# Supplementary Note: Side-chain replacements in a nanobody against an actinomycete YjbR protein

## The starting design and how it sat

The target was a YjbR protein from Actinomycetes, and the sequence used may be one domain of it. The binder was a nanobody of 117 residues. Every structure and every outcome below is a structure prediction model's reading of the interface; nothing was measured at the bench. Each mutant was compared with the working design, meaning the best version up to that point.

Target sequence: MPDRPDVPPALVERLRGLLRFPECHEEDAWTGVRWRVRKATVAHVFGGEDQLFRVTFRAEPQEVRAFEHLGHPYFRAGWGVDAVGVVLDGGTDWDEMAELLTDSYCIQAPRQLADAVDRPEPAG

Starting design: QVQLQESGGGLVQAGGSLRLSCKASGITLRFAFTTWYRQAPGKERELVALIINVGKTFTVDSVKGRFTISRDNVQNTVYLEMNNLKPEDTAVYYCNAYERRRREEYWGQGTQVTVSS

In silico complex, binder last:
């Protein structure tokens, strides 16, 4: 069994609030907690051996490359999968997290569901 | 229809400054990743700087401290401020925008920057 440090309930609750999308459900994973739409993973929160908590989510290849250039708190998640992660700490920008998780949902969800939650144009 | 229009290039002496503009229509750059590339004669196009939708930026080491990328959301324009220009900065500079909702990449026509020694 791999090591699976518990993710603090407060972090899970915060992410749950950002992931209230149609047909998006929360489940326990081998390590941490993940959110899925149908069979596609939208987000996965877990700890590491260093006890830093991380959330991973989907992004397009161009975005993954940009996040890699930016560096911490961003990191490329998984080889060969277009996924990005963010190290969560006291400096986490939760408004940005809301945007990133919404974008991940829109990548993973069936088009009809994604169209229902796409961000509107910015208010003036 | 999406358009990216670069402007602000020209001829400048070494040590001088220019500000490039990339004005967009048909997309909102606040929700795009915008990248400046450049291509010098006989060389491959290379990334210079980028700004992501939430405003975080990256600049390559060869121009760090000299070039600054920024975005004006009201004008829907991304800028590249270029200071202390060197002859090796001579290139055609291209604006690129990647917009996630459409999953489309857009390119401007390029603007020439020529730095004389």
């Amino acid at each position: 069994m791999p090591d699976r440090p518990d993710v603090p309930p407060a972090l899970v609750e915060r992410l749950r609030g950002l992931l209230r999308f149609p047909e998006c459900h929360e489940e326990d994973a081998w390590t941490g907690v993940r959110w899925r739409v149908r069979k596609a993973t939208v987000a996965h929160v877990f700890g590491g051996e260093d006890q830093l908590f991380r959330v991973t989510f989907r992004a397009e290849p161009q975005e993954v490359r940009a996040f890699e250039h930016l560096g911490h708190p961003y990191f490329r998640a998984g080889w060969g999968v277009d996924a990005v992660g963010v190290v969560l700490d006291g400096g986490t920008d939760w408004d940005e997290m809301a945007e990133l998780l919404t974008d991940s949902y829109c990548i993973q969800a069936p088009r009809q569901l994604a169209d229902a939650v796409d961000r509107p144009e910015p208010a003036g | 229809q999406v358009q990216l229009q670069e402007s602000g290039g020209g001829l400048v002496q070494a040590g001088g400054s220019l500000r490039l503009s990339c004005k967009a229509s048909g997309i909102t750059l606040r929700f795009a990743f915008t990248t400046w590339y450049r291509q010098a004669p006989g060389k491959e196009r290379e990334l210079v700087a980028l700004i992501i939708n939430v405003g975080k930026t990256f600049t390559v080491d060869s121009v760090k401290g000299r070039f600054t990328i920024s975005r004006d959301n009201v004008q829907n324009t991304v800028y590249l401020e270029m200071n202390n220009l060197k002859p090796e900065d001579t290139a055609v500079y291209y604006c690129n925008a990647y917009e996630r909702r459409r999953r489309e990449e857009y390119w401007g026509q390029g603007t020439q920057v020529t730095v004389s020694s």

Residues are numbered sequentially along each chain, so binder numbers may differ from standard antibody schemes.

In the starting model all three CDRs touched the target. In CDR1, Phe33 lay against target Glu63, Ala66 and Phe67, Arg30 formed a salt bridge with target Glu99, and Thr28 and Phe31 reached Pro122. CDR2 supplied a largely greasy patch, with Leu50, Ile52, Val54 and Phe58 around Ala66, Phe67, His69, Leu70 and Glu96. Its Lys56 added a positive charge. CDR3 brought Tyr98 and several arginines to an acidic stretch of the target that included Glu60, Glu63 and Asp103.

## CDR2 at His69 and Glu96

The first mutant carried Phe58Ile. Phe58, in CDR2, rested against target His69. The mutant came out far behind in the prediction, and the working design stayed as it was. The model settled on no dependable placement for Ile58, so no new contacts could be read. Loss of the aromatic ring beside His69 may be the reason.

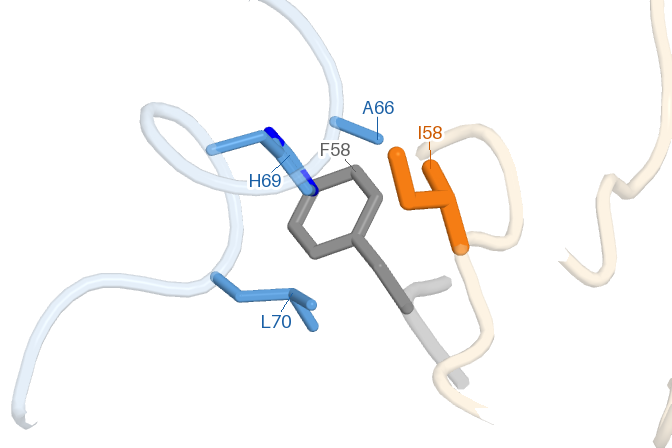
Phe58Ile, with the old side chain in gray, the new one in orange and target residues Ala66, His69 and Leu70 in blue. Dashes in these pictures mark polar contacts in a single prediction; a bond that most other predictions lack is treated as absent in the text.

The next replacement was Lys56Val, also in CDR2. Lys56 packed against target Leu70 and Tyr74, hydrogen-bonded to Tyr74 and formed a salt bridge with Glu96. Predicted affinity decreased sharply, and Lys56 was kept. Val56 had no reliably modelled position. Valine is uncharged and shorter than lysine, so it could not have answered the charge of Glu96, which probably contributed.

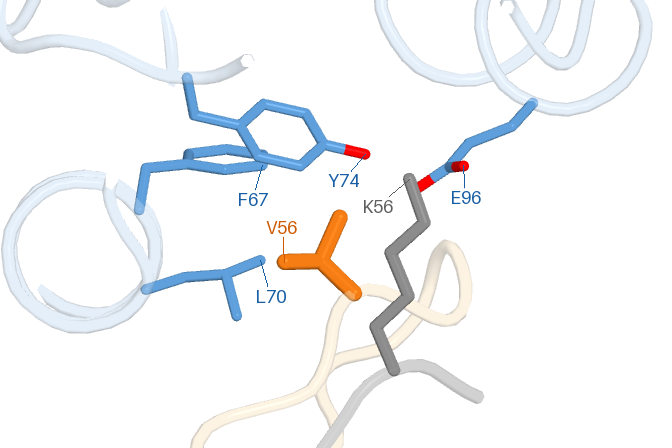
Lys56Val, drawn with target residues Phe67, Leu70, Tyr74 and Glu96.

## CDR1 and CDR3 around Glu63

Phe33Tyr/Arg100Glu joined a CDR1 replacement to one in CDR3. Phe33 sat against target Glu63, Ala66 and Phe67, while Arg100 packed against Asp103 and made salt bridges with Glu63 and Asp103. The mutant was less likely to bind, by the model, and was not carried forward. Tyr33 kept all three of the old contacts, whereas Glu100 now lay near the like charges of Glu63 and Asp103. That repulsion is the likelier cause, although the pair was never separated.

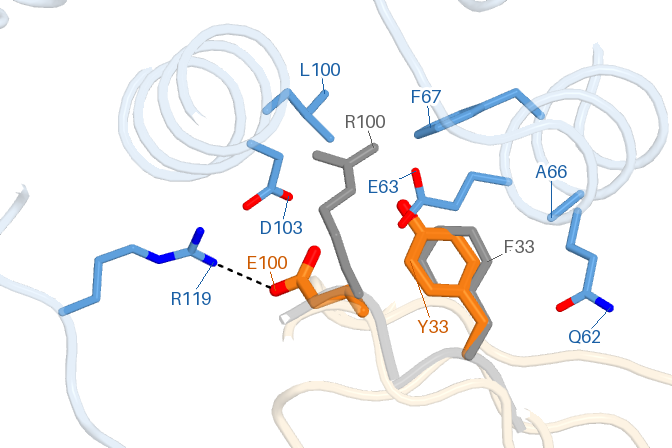
Phe33Tyr/Arg100Glu, drawn with target residues Gln62, Glu63, Ala66, Phe67, Leu100, Asp103 and Arg119.

Tyr98Val changed CDR3 alone. Tyr98 had covered target Glu60, Gln62 and Glu63. This mutant came out far behind in the prediction, leaving the working design in place. No trustworthy pose emerged for Val98. Valine is much smaller than tyrosine and has no ring, so it probably could not cover the same three residues.

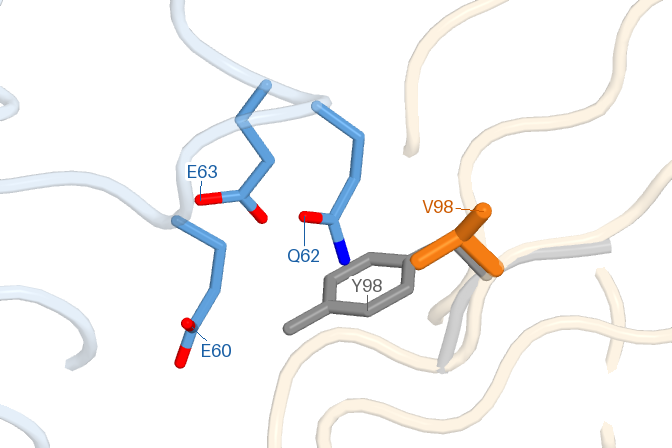
Tyr98Val, drawn with target residues Glu60, Gln62 and Glu63.

Phe33Leu/Leu50Tyr altered CDR1 and CDR2 together. Phe33 still met Glu63, Ala66 and Phe67, and Leu50 packed against target Ala66 and His69. Predicted affinity decreased, and both original residues remained. Neither new side chain was placed with confidence. One replacement removed a ring and the other added one, so the result does not show which of them did the harm.

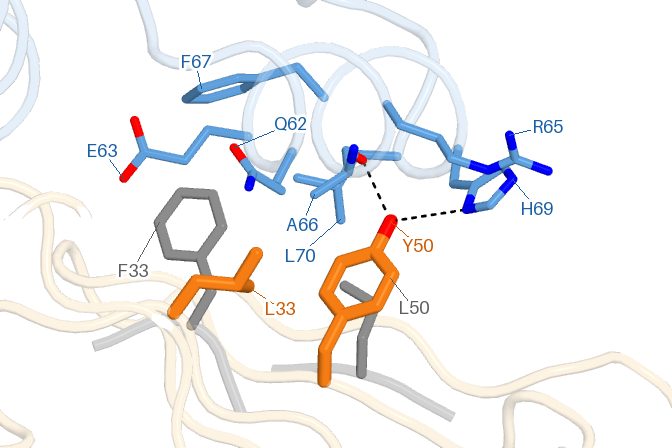
Phe33Leu/Leu50Tyr, drawn with target residues Gln62, Glu63, Arg65, Ala66, Phe67, His69 and Leu70.

## The outer part of CDR1

Leu29Arg/Arg30Ile changed two neighbors in CDR1. Leu29 had no steady contact with the target, while Arg30 held the salt bridge with target Glu99. The mutant came out far ahead in the prediction and became the working design. Arg29 only grazed target Pro120, and Ile30 touched nothing steadily. Elsewhere, Phe33 gained Gln62 but lost Phe67, Ile52 gained Tyr74, and Val54 gained Asp93. Lys56 lost its hydrogen bond to Tyr74, and Tyr98 lost Glu63. These mixed changes do not explain so large a gain, nor do they divide the credit between the two replacements.

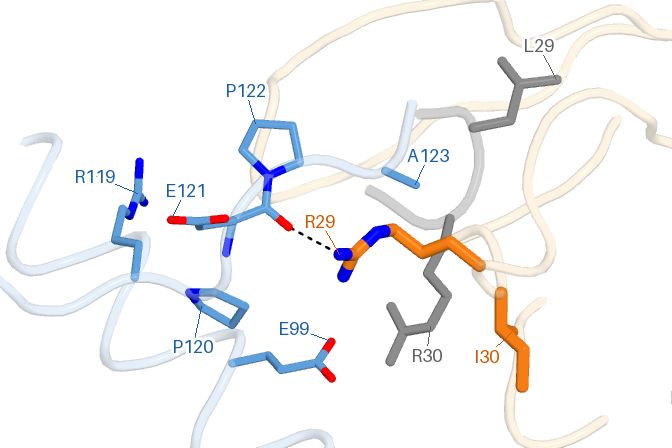
Leu29Arg/Arg30Ile, drawn with target residues Glu99, Arg119, Pro120, Glu121, Pro122 and Ala123.

## The arginines of CDR3

Arg100Lys/Glu105Val followed, both in CDR3. In the new working design, Arg100 made salt bridges with target Glu63 and Glu99 and packed against Glu99, Leu100 and Asp103. Glu105 made only a marginal contact with target Gln62. The mutant was far less likely to bind, by the model, and was set aside. Lys100 kept its charge and paired with Glu63 and Asp103, but its contacts with Glu99 and Leu100 were gone. Val105 had no steady partner, and Val54 and Lys56 each lost a contact. Lysine may be a poorer fit than the larger arginine here, though the loss of Glu105 could also have counted.

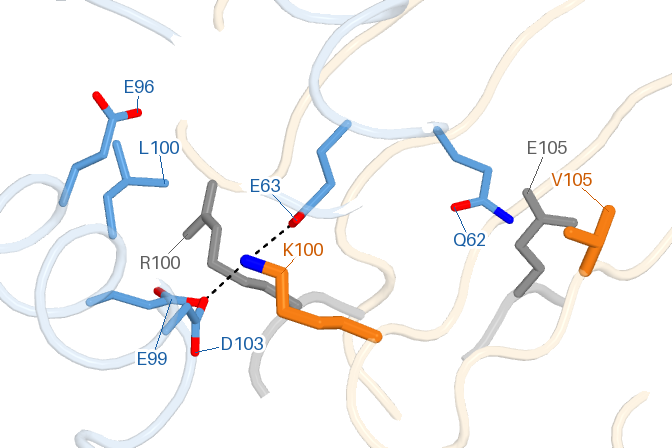
Arg100Lys/Glu105Val, drawn with target residues Gln62, Glu63, Glu96, Glu99, Leu100 and Asp103.

Arg103Ser tested a single CDR3 position. Arg103 packed against target Glu60 and formed salt bridges with Glu60 and Asp103, despite lying near the like charge of target Arg119. Predicted affinity fell steeply, so Arg103 stayed. Ser103 retained only a slight touch on Glu60. The likely reason is that a small, neutral side chain could not replace a positive charge between two acids.

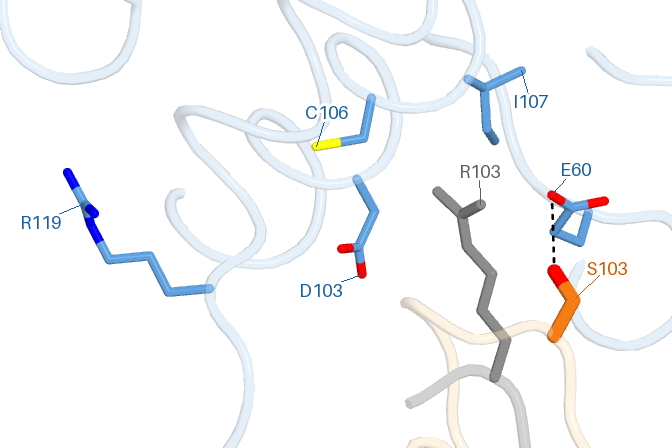
Arg103Ser, drawn with target residues Glu60, Asp103, Cys106, Ile107 and Arg119.

## CDR2 at His69 again, and the base of CDR3

Phe58Tyr returned to the CDR2 position facing His69. Phe58 by now packed against both His69 and Leu70 of the target. The mutant came out ahead in the prediction and was adopted as the working design. Tyr58 still lay against His69, while the contact with Leu70 was no longer seen. Tyrosine preserved the ring and added a polar hydroxyl, but no new contact accounts for the gain.

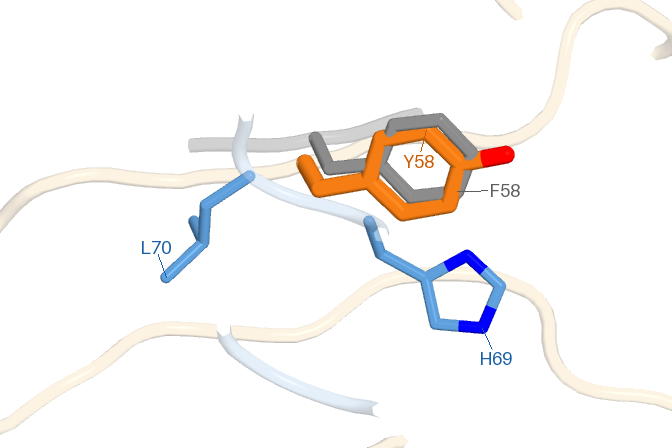
Phe58Tyr, drawn with target residues His69 and Leu70.

Glu99Asp concerned the binder's own Glu99 in CDR3, not the target residue of the same number. It had no steady contact with the target. The mutant was less likely to bind, by the model, and the working design was unchanged. Asp99 made no steady contact either, but the whole binder was modelled in a different pose. The contacts do not say why so modest a replacement went with that shift.

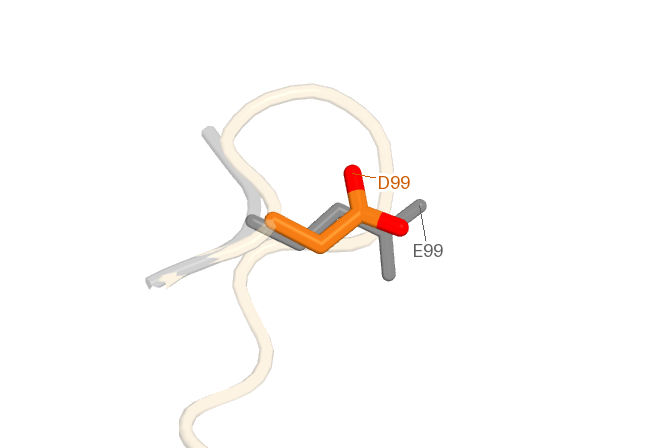
Glu99Asp in the binder, with the old binder laid onto the new pose; no target residue is close enough to be drawn.

## The middle of CDR2

Ile52Thr/Thr57Ile changed two CDR2 residues. Ile52 packed against target Leu70 and Tyr74, and Thr57 just brushed Leu70. Predicted affinity increased, and both replacements were carried forward. Thr52 kept Leu70 but not Tyr74, and Ile57 still only brushed Leu70. Arg103 gained a contact with Cys106, while Lys56 lost its contacts with Leu70 and Pro73 and its hydrogen bond to the backbone of His72. The contacts leave the gain largely unexplained, and the two replacements were not tested apart.

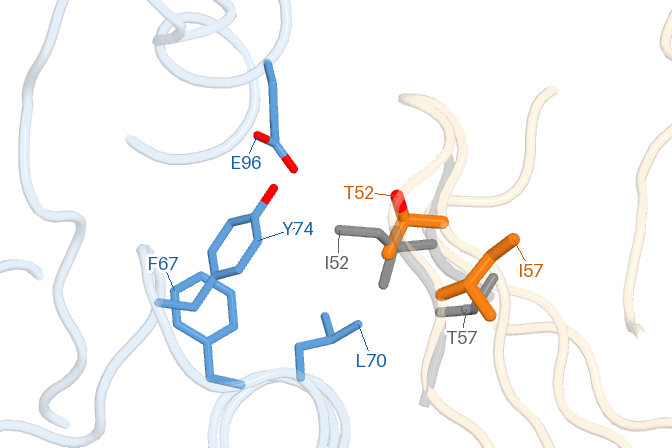
Ile52Thr/Thr57Ile, drawn with target residues Phe67, Leu70, Tyr74 and Glu96.

## Combined changes across the loops

Phe33Tyr/Lys56Ser paired CDR1 with CDR2. Phe33 lay against target Gln62, Glu63 and Ala66, and Lys56 against Tyr74. The mutant came out far behind in the prediction and was dropped. Tyr33 gained a hydrogen bond to Glu63 yet lost Gln62, and Ser56 made only a faint contact with Leu70. Val54 lost Glu96, and Tyr58 lost Leu70. Removing the long, positive side chain at position 56 is a plausible cause, but Tyr33 may have contributed.

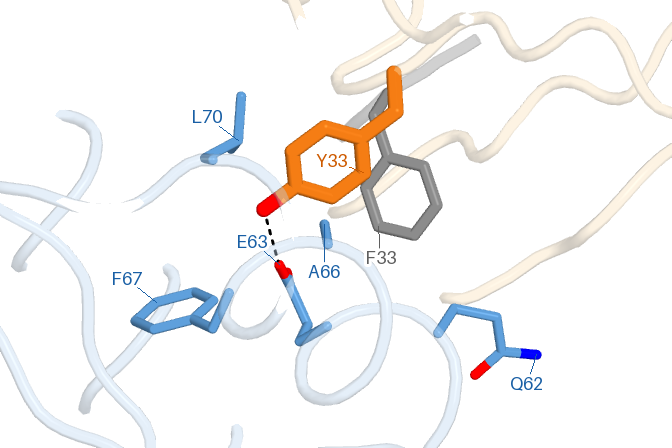
Phe33Tyr, drawn with target residues Gln62, Glu63, Ala66, Phe67 and Leu70.

Tyr98Arg/Glu105Gln changed two CDR3 residues that both packed against target Gln62. By the model, this mutant was far less likely to bind, and the working design stood. Arg98 formed a salt bridge with Glu60, Gln105 found no steady partner, and the binder took a different pose. The new charge pair evidently did not make up for what was lost, perhaps including the aromatic ring of Tyr98.

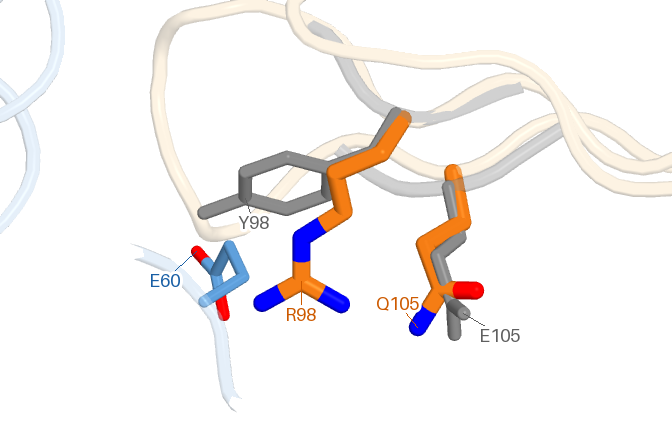
Tyr98Arg/Glu105Gln, with the old binder laid onto the new pose and target residue Glu60 drawn.

Asn53Arg/Glu105Asn linked CDR2 to CDR3. Asn53 was at the edge of contact with target Glu99, and Glu105 packed against Gln62. Predicted affinity decreased greatly, and neither replacement was kept. Arg53 did form a salt bridge with target Glu99, but Asn105 only skimmed Gln62, and Arg103 lost Cys106. These small losses hardly explain the size of the drop.

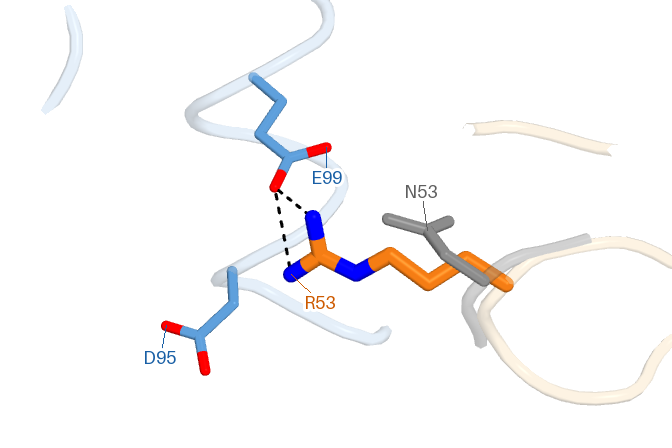
Asn53Arg, drawn with target residues Asp95 and Glu99.

Val54Ile/Glu104Ala combined a CDR2 replacement with one in CDR3. Val54 packed against target Asp93 and Glu96, and Glu104 had no steady contact. The mutant came out level with the working design in the prediction, so the latter was retained. Ile54 kept both contacts, and Ala104 touched nothing steadily. Valine and isoleucine are similar greasy side chains, which fits the unchanged result.

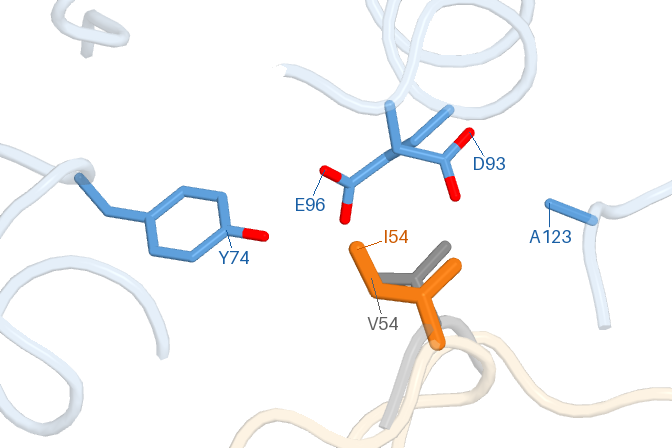
Val54Ile, drawn with target residues Tyr74, Asp93, Glu96 and Ala123.

## The final complex

The best design overall was the one reached with Ile52Thr/Thr57Ile, which also carried Leu29Arg, Arg30Ile and Phe58Tyr. It came out far ahead of the starting design in the prediction, with a confidently modelled interface.

Final design: QVQLQESGGGLVQAGGSLRLSCKASGITRIFAFTTWYRQAPGKERELVALITNVGKIYTVDSVKGRFTISRDNVQNTVYLEMNNLKPEDTAVYYCNAYERRRREEYWGQGTQVTVSS

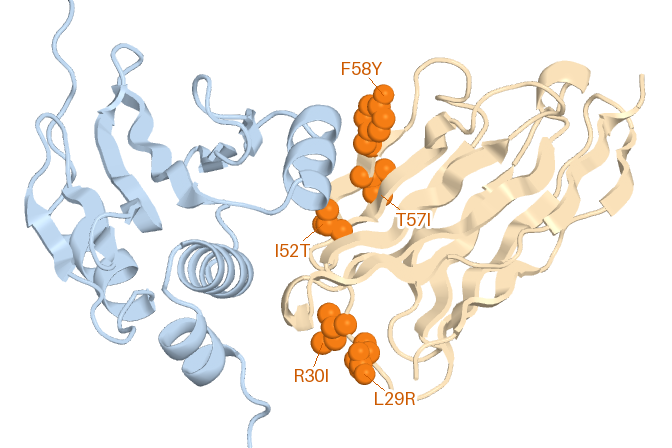
The whole final complex, with the target in pale blue, the binder in pale orange and the side chains that differ from the start as orange spheres.

## What this target wants from a binder

The predictions favor positive charge in CDR3 against the target's acids. Arg103, facing Glu60 and Asp103, had the clearest support, because its loss was tested alone. Arg100, near Glu63, Glu99 and Asp103, also seemed best left as arginine; glutamate and lysine there both fell behind, though each came with a second replacement. An acidic side chain at position 100 is best avoided.

They also favor aromatic rings at two positions: tyrosine at 98, beside Gln62, and tyrosine over phenylalanine at 58, beside His69. An aliphatic residue at either place was costly. Lys56 deserves to be kept, since valine alone, and serine in a pair, fell far behind. Phe33 is a sensible choice against Glu63 and Ala66, but its replacements were only ever tested in pairs. The same caution applies to Leu50 and Glu105.

Position 54 appears to accept either valine or isoleucine. Finally, an added salt bridge is no guarantee of a better prediction: Arg53 and Arg98 each gained one in mutants that fell far behind, while losing Arg30's accompanied a large predicted gain.